The target is a bacterial cupin.

Target sequence: MATHFTVPHAHFTTGMSVYPVGEGAPMHKHNCDEQVTLLEGTGECEIGGVITPLAYLDSTYIPAGIFHCFRNMGTTPMRILWVYDTVRVTRTFAADGIEVEHLSPADLMGNALSQ

Starting nanobody, numbered sequentially along the chain rather than by an antibody scheme: QVQLVESGGGSVQAGGSLRLSCAASGSISSIKTMAWFRQAPGKGREGVAVIGDKSYYADAVKGRFTISQDNAKNTLYLQMNSLKPEDTAMYYCAAIVIDSDYGLYYFIYVEYYWGQGTQVTVSS

Folding the sequences together gives this model.
């Protein structure tokens, strides 16, 4: 089992996000490939212009540079697991085209877009 | 869980000032940072300011708005000066839970908690 304290040269970033009903990840792209798996609730994703509903354990693969978003269209919280294939993740939001570091202040402001 | 209650909204003429407050309660030790967002009628929600070691502001409010937090970090403020009609919106407080060591190892948890909002109306 690896930890960030015992993996000094990690090669990927992983985590989860929880979205209330009506929330989600706004349209954006990354400098890296991403896998997203739905762990709780229901929702939908739009990847490269294709909208697909998501249910428990549905997984998506999103190549670097492809615009995508995730939306909680259900009635309960939506929990997603994400894996990026790099340690220095960026996000470029479709709304302004500006590339920002993952979890930076600018990223946190961009990530809370709504309808 | 985290509960947020905004206050301090109201109506003001252009050029005026308002100070918004946001009281946080519940599991507040888990909060990484706090922020203000706003949503004008018929528009999407946008970020206004995020507090941290250095505060970050949307370009539209730089130099006019100041985000601050008291030492106990239970209350977030937004001082809004030189208000413009374009600042008219419902203002939301957000608490952002980020845990970079969630669960076992090297695993990031991200969750936003939202208040119900306070209305700011700026008339010409």
């Amino acid at each position: 089992m690896a930890t960030h304290f015992t993996v000094p040269h990690a090669h990927f970033t992983t985590g989860m996000s929880v979205y209330p009903v009506g929330e989600g990840a706004p349209m954006h792209k990354h400098n890296c490939d991403e896998q997203v798996t739905l762990l709780e609730g229901t929702g939908e994703c739009e990847i490269g212009g294709v909208i697909t509903p998501l249910a428990y354990l549905d997984s998506t693969y999103i190549p670097a540079g492809i615009f995508h978003c995730f939306r909680n269209m259900g009635t309960t919280p939506m929990r997603i697991l994400w894996v990026y294939d790099t340690v220095r993740v960026t996000r470029t939001f479709a709304a302004d085209g500006i590339e920002v570091e993952h979890l930076s202040p600018a990223d946190l402001m961009g990530n809370a877009l709504s309808q | 869980q985290v509960q947020l209650v905004e206050s301090g909204g109201g109506s003001v003429q252009a050029g005026g000032s308002l100070r918004l407050s946001c009281a946080a309660s519940g599991s507040i030790s888990s909060i990484k940072t706090m922020a203000w967002f706003r949503q004008a009628p018929g528009k999407g929600r946008e970020g206004v300011a995020v507090i941290g070691d250095k505060s970050y502001y949307a370009d539209a409010v730089k130099g006019r708005f100041t985000i601050s937090q008291d030492n106990a970090k239970n209350t977030l403020y937004l001082q809004m000066n030189s208000l413009k009609p374009e600042d008219t919106a419902m203002y939301y407080c957000a608490a952002i839970v980020i845990d970079s060591d969630y669960g076992l190892y090297y695993f990031i948890y991200v969750e936003y908690y939202w208040g119900q909002g306070t209305q700011v109306t700026v008339s010409s």

All structures and binding effects described here were predicted by computation, and none was measured.

The first step compared L104F and F107I with the starting nanobody, the initial reference. In models of the complex, the variant bound about as favorably, and the reference was kept. Neither residue at position 104 made steady contact. In CDR3, Phe107 had covered the target's Thr14, Gly15, Met16 and Leu81, whereas isoleucine reached only Gly15 and Met16. A smaller hydrophobic group apparently sufficed on this patch.

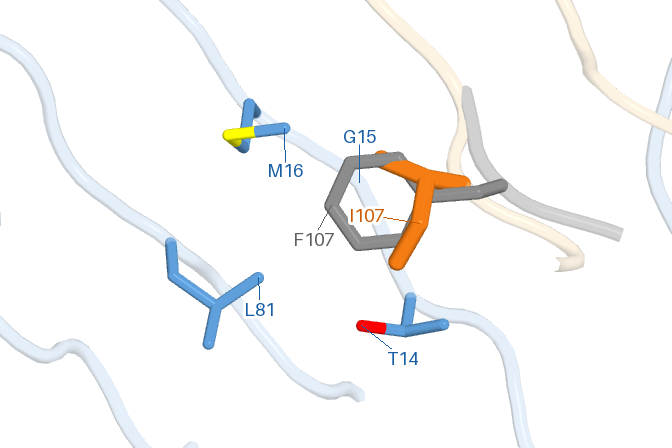
F107I, with the old side chain in gray, the new in orange, and target residues Thr14, Gly15, Met16 and Leu81 in blue. Here and below, any dashes link polar atoms that lie close in one sampled model; the text follows the consensus of the predictions, so the two can differ.

Applied to the reference, Y106L and Y109K strongly disfavored predicted binding. Leucine gave up Tyr106's contact with target Ala10 and only grazed Thr6 and Thr14. Tyr109 had lain against the target's Met16 and Val18; lysine kept only Met16 and brought a positive charge near Arg79, a likely source of repulsion. The binder's Val110 also lost its backbone hydrogen bond to target Val18.

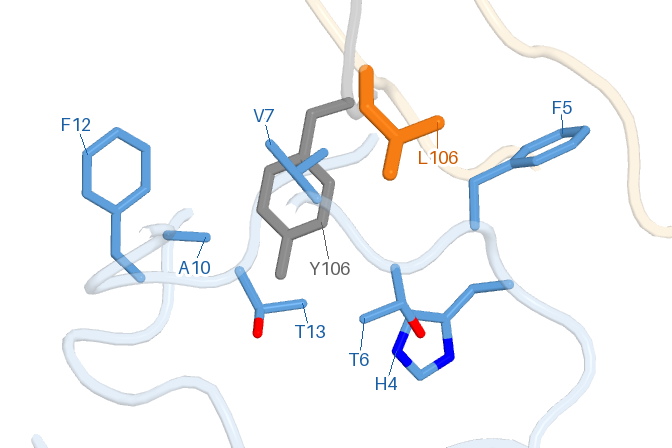
Y106L beside target residues including Thr6, Val7 and Ala10.

For modelled binding, I108D with Y112G was very harmful, and no reliable pose emerged. Ile108 had formed backbone hydrogen bonds with the target's Thr14 and Met16 while its side chain rested on Trp82 and Leu103, hydrophobic surroundings ill suited to a carboxylate. Glycine removed the Tyr112 side chain, which had hydrogen-bonded to the backbone of target Leu108. Either change could have been responsible.

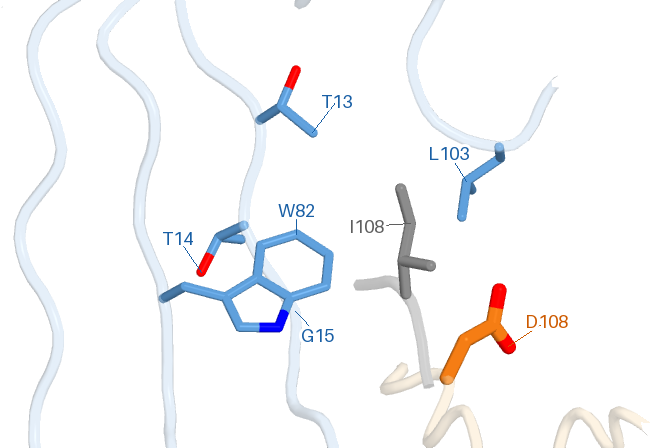
I108D laid onto the reference pose, near target Thr14, Trp82 and Leu103.

In the presence of T33I and Y105S, predicted binding appeared enhanced, and this variant became the reference. In CDR1, Thr33 had hardly reached the target's helical Leu108, whereas isoleucine packed against it, plausibly burying more nonpolar surface. Tyr105 had made no steady contact, and serine merely brushed target His4. In the framework, Gly47 gained a backbone hydrogen bond to target Met109, while Arg45 lost hydrogen bonds to target Ala112 and Ser114. The two substitutions' contributions could not be separated.

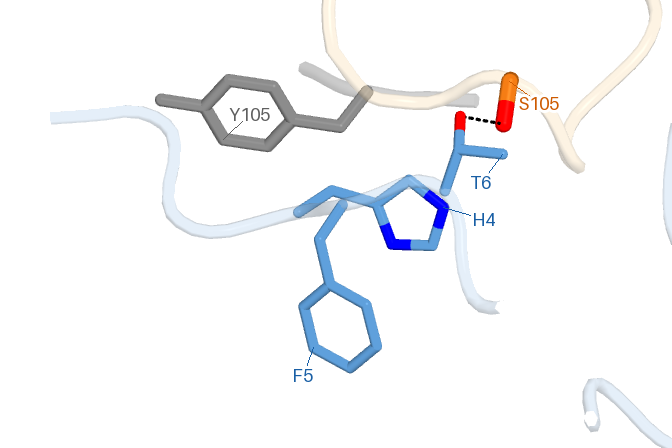
Y105S near target His4, Phe5 and Thr6, with the old binder laid onto the new pose.

In the next step, the F107A and Y109L variant was computed to bind far less favorably than the reference and could not be placed with confidence. Both rings had covered the target strand running from Thr14 to Val18. Shrinking them together probably removed too much of the surface that held CDR3 there.

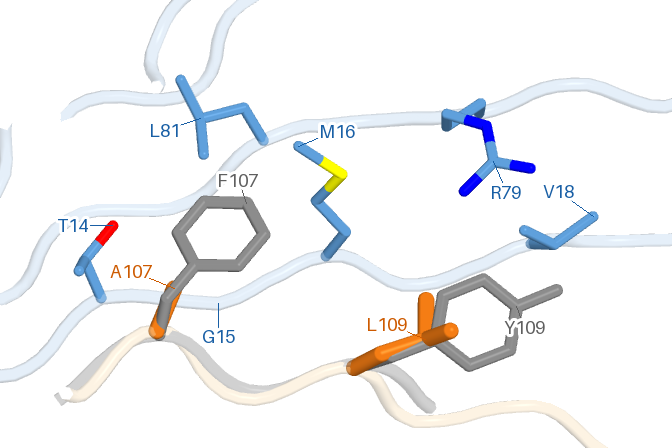
F107A and Y109L with target Thr14, Gly15, Met16, Val18, Arg79 and Leu81.

Introducing S105Y and I108G greatly disfavored modelled binding, leaving no dependable pose. Position 105, at the edge of the interface, simply regained the tyrosine of the starting design. Suspicion therefore fell on Gly108, which had no side chain to offer the target's Trp82 and Leu103 and would make the paired backbone more flexible.

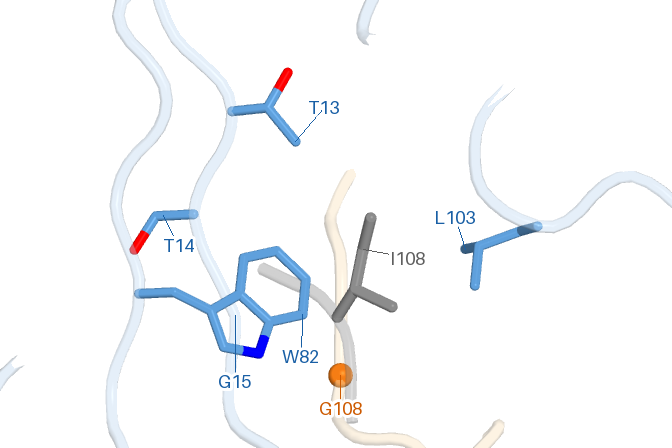
I108G laid onto the reference pose, near target Thr14, Trp82 and Leu103.

The pair Y106F and Y109I was predicted to be very harmful. In this reference, Tyr106 touched the target's Thr6 and Ala10 and hydrogen-bonded to the backbones of Val7 and Thr14. Phenylalanine lay against Val7 and Thr14 without either bond. Ile109 retained target Met16 but lost Val18, suggesting that a hydrophobic side chain alone could not replace the tyrosine.

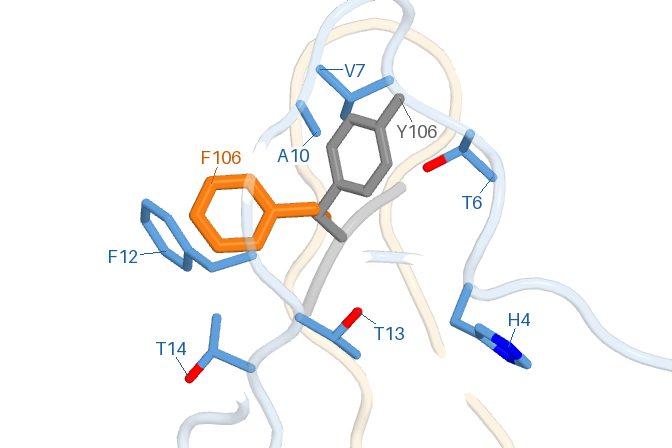
Y106F among target Thr6, Val7, Ala10 and Thr14.

With Y106P and Y112Q present, computed binding appeared diminished. Proline touched only target Val7. Gln112 lost the tyrosine's hydrogen bond to target Leu108 and its contact with Asn111, lying instead against Tyr19 and Pro20. The binder shifted, gaining some framework contacts while Phe37 and Arg45 lost their packing on target Ala112.

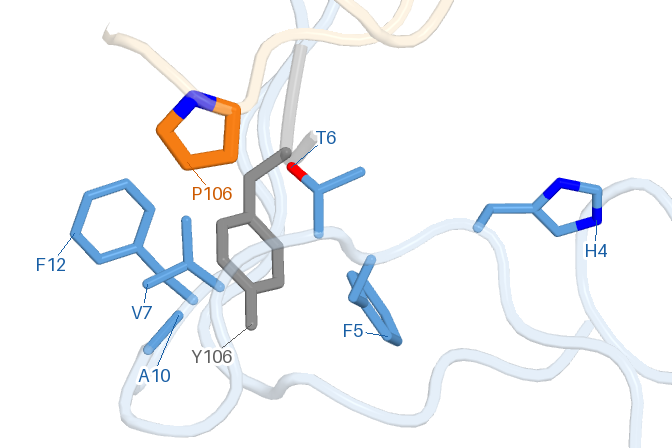
Y106P near target Thr6, Val7 and Ala10.

In the following step, the Y106P and V110I variant bound about as favorably as the reference in the models, and it was not carried forward. Proline only grazed target Thr14. Ile110 preserved valine's backbone hydrogen bonds to the target's Met16 and Val18 and added contact with Trp82 and Leu103. Either Tyr106 was dispensable or the added packing offset its loss. The contrast with the preceding step suggested that Tyr112 mattered.

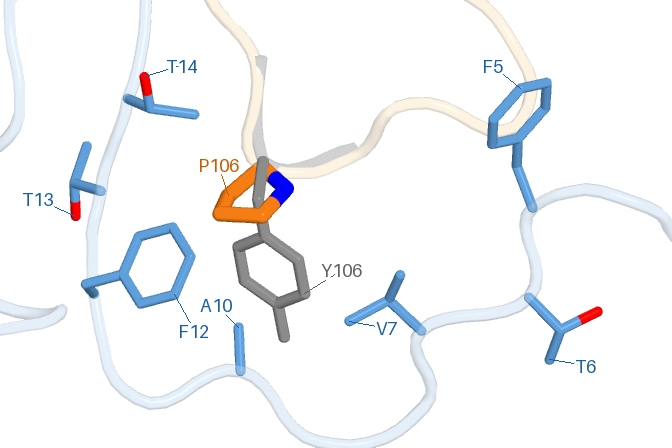
Y106P with target Val7, Phe12 and Thr14.

Made together, Y106F and Y109S strongly disfavored predicted binding. Phe106 packed against the target's Val7, Phe12 and Thr14 but again lacked the tyrosine's hydrogen bonds. Ser109 touched target Met16 and no longer reached Val18. Because even proline had been tolerated at 106 in one pairing, position 109 seemed the likelier cause.

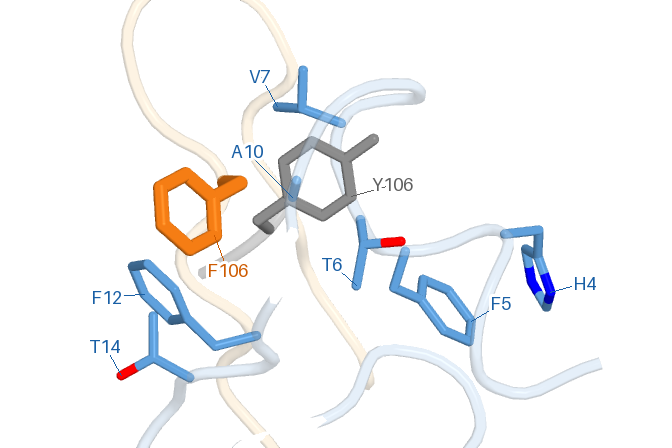
Y106F beside target Val7, Phe12 and Thr14.

For computed binding, Y106W with F107W was highly detrimental. Trp106 kept the backbone hydrogen bond to target Thr14, lost the bond to Val7, and lay against Thr3, Phe12 and Thr14. Trp107 touched the same four target residues as phenylalanine had. The contacts did not account for so large a loss, although two adjacent indoles may have been hard to accommodate.

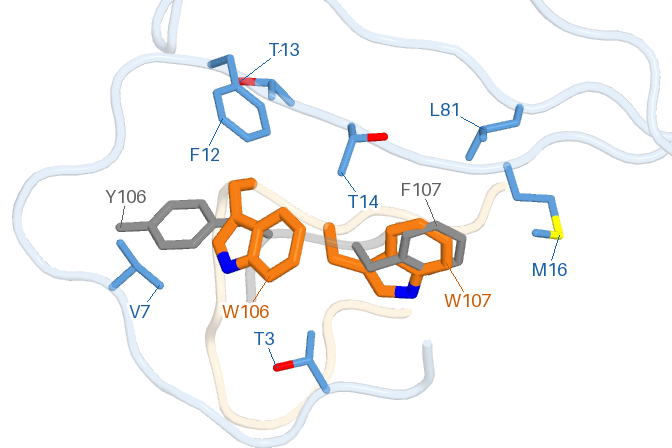
Y106W and F107W with target Thr3, Phe12, Thr14, Met16 and Leu81.

In the presence of I98L and V110L, modelled binding appeared enhanced, and both were carried into a new reference. Ile98 had touched the target's Leu103 and Leu108, whereas leucine touched only Leu103. Leu110 kept the backbone hydrogen bonds to target Met16 and Val18. No new contact at either position explained the gain. A subtler improvement in hydrophobic fit was possible, but neither substitution was tested alone.

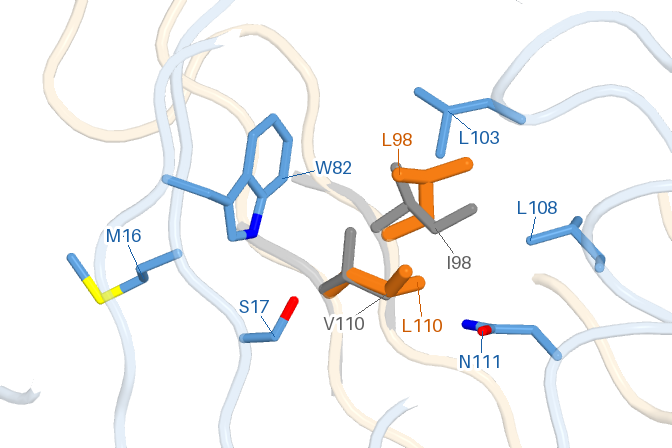
V110L and I98L with target Met16, Ser17, Trp82, Leu103 and Leu108.

The next step's variant, L98M with Y109F, was predicted to bind far less favorably than this reference. Methionine still met target Leu103. Phe109 kept target Val18 but lost Met16, as did the binder's Tyr102. Every replacement of Tyr109 had accompanied a large loss, hinting that both its ring and its hydroxyl counted, although no hydrogen bond from that hydroxyl was evident and Met98 may have contributed here.

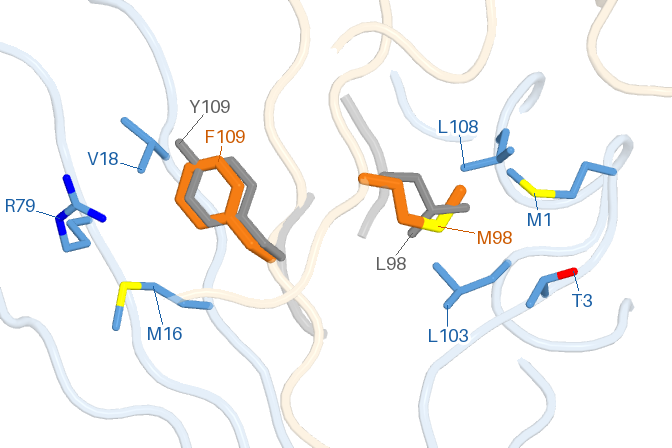
Y109F and L98M with target Met16, Val18, Arg79 and Leu103.

Applied to the reference, F107S and I108N greatly disfavored computed binding. Serine scarcely touched target Thr14 and left the rest of phenylalanine's patch. Asn108 kept the backbone pairing and the contact with target Trp82, and even added a hydrogen bond to Thr14, but lost Leu103. The pose shifted, taking the CDR2 residues Val50 and Tyr56 off target Pro105. Hydrogen bonds apparently could not make up for the lost hydrophobic packing.

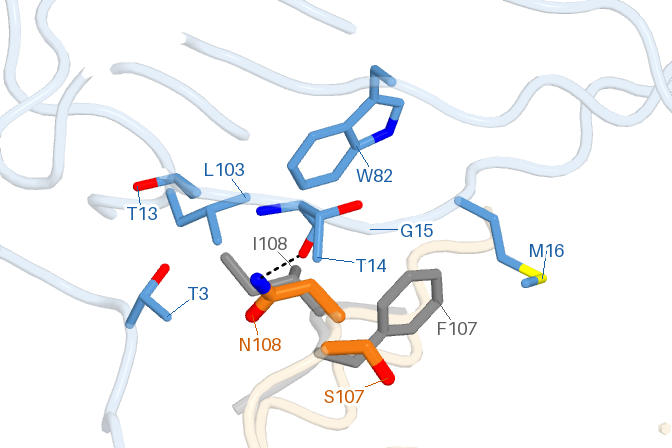
I108N and F107S with target Thr14, Gly15, Met16, Trp82 and Leu103.

For predicted binding, I108G with L110Q was very harmful, and the complex had no well-defined arrangement. Both positions had paired with the backbone of the target strand. Glycine again removed the packing against target Trp82 and Leu103, while glutamine put a polar amide where valine, isoleucine and leucine had each been accepted.

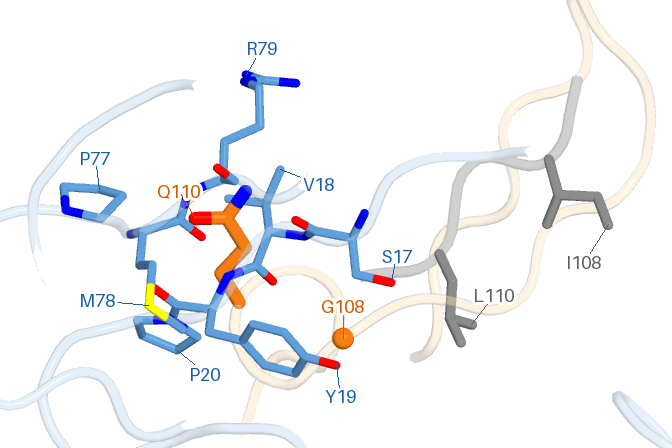
I108G and L110Q laid onto the reference pose, with target Ser17, Val18, Tyr19, Pro20 and Arg79.

With Y102L and Y112S in place, modelled binding appeared greatly diminished. Leucine lost the contact that Tyr102 had made with target Met16. Serine, presumably too short to reach the backbone of target Leu108, only brushed Val18 and Pro20, and the binder moved out of its earlier pose.

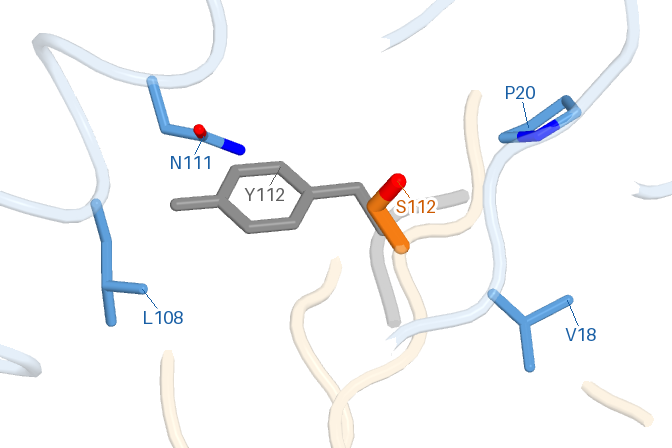
Y112S with target Val18, Pro20, Leu108 and Asn111.

In a further step, the E111M and Y112L variant was computed to bind far less favorably, with no trustworthy pose. Glu111 had rested against target Val18, and methionine removed its charge. Leucine had no hydroxyl with which to reproduce Tyr112's hydrogen bond to target Leu108. How the loss was divided between them remained unclear.

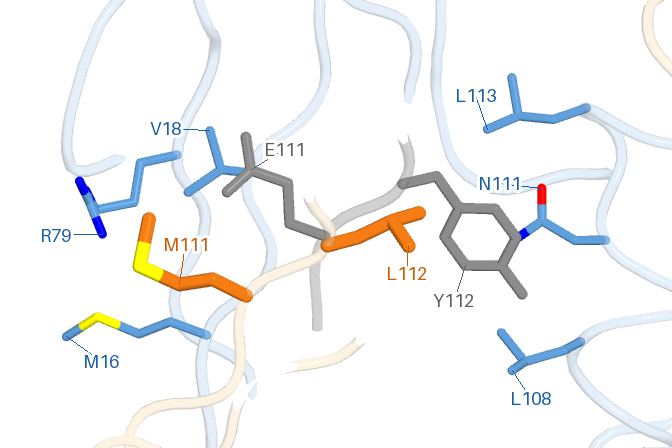
Y112L and E111M with target Val18, Arg79, Leu108 and Asn111.

Introducing S105E and F107D strongly disfavored predicted binding, and the binder's placement became uncertain. Ser105 had only grazed target Phe5. Phe107, however, had covered a largely nonpolar patch including target Met16 and Leu81, where an aspartate would probably be costly to remove from water.

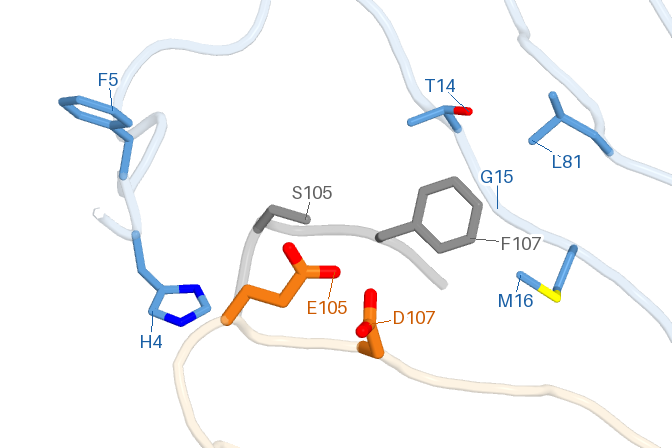
F107D and S105E laid onto the reference pose, with target Phe5, Thr14, Met16 and Leu81.

For modelled binding, L98A with Y112K was highly detrimental. Alanine lost the contact with target Leu103. Lysine retained a hydrogen bond to the backbone of target Leu108, yet the pose shifted, separating the binder's Phe37 from target Ala112 and its Val50 from target Pro105. That bond alone was evidently insufficient, and the tyrosine ring, the packing at 98, or both may have been needed.

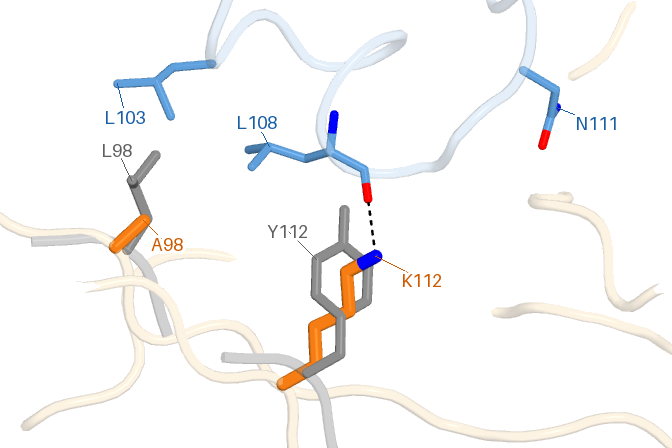
Y112K and L98A with target Leu103, Leu108 and Asn111.

The best design overall carried T33I, I98L, Y105S and V110L. It was predicted to bind far more favorably than the starting nanobody, with a confidently modelled interface.

Final sequence: QVQLVESGGGSVQAGGSLRLSCAASGSISSIKIMAWFRQAPGKGREGVAVIGDKSYYADAVKGRFTISQDNAKNTLYLQMNSLKPEDTAMYYCAAIVLDSDYGLSYFIYLEYYWGQGTQVTVSS

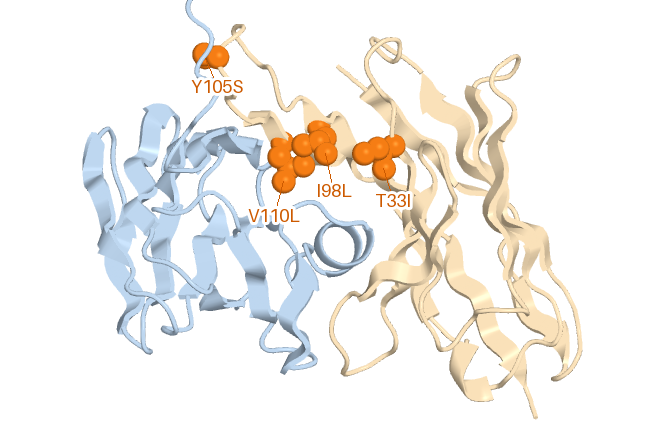
The whole final complex, with the target in pale blue, the binder in pale orange and the side chains that differ from the start as orange spheres.

The predictions favored a binder that engaged two parts of this cupin. Along the target strand from Thr14 to Val18, CDR3 formed backbone hydrogen bonds through positions 108 and 110. The preferred side chains were phenylalanine or isoleucine at 107, isoleucine at 108 against target Trp82 and Leu103, tyrosine at 109 across target Met16 and Val18, and an aliphatic residue at 110, with leucine in the best design.

Around the target's Leu103 to Ala112, the models favored broad hydrophobic cover. The binder's Leu98 met Leu103, its Ile33 and Ile96 met Leu108, and its Phe37, Val50 and Tyr56 together covered Pro105, Met109 and Ala112. Tyr112 added a hydrogen bond to the backbone of target Leu108, and Arg45 formed a salt bridge with target Glu23. Of these, only positions 33, 98 and 112 were varied.

Binder positions 104 to 106 seemed more permissive. The predictions argued against very small, polar or charged residues at 107 and 108, tryptophans at both 106 and 107, a positive charge near target Arg79, and any of the tested replacements for Tyr109 or Tyr112. Because substitutions always came in pairs, each single-position preference remained an inference.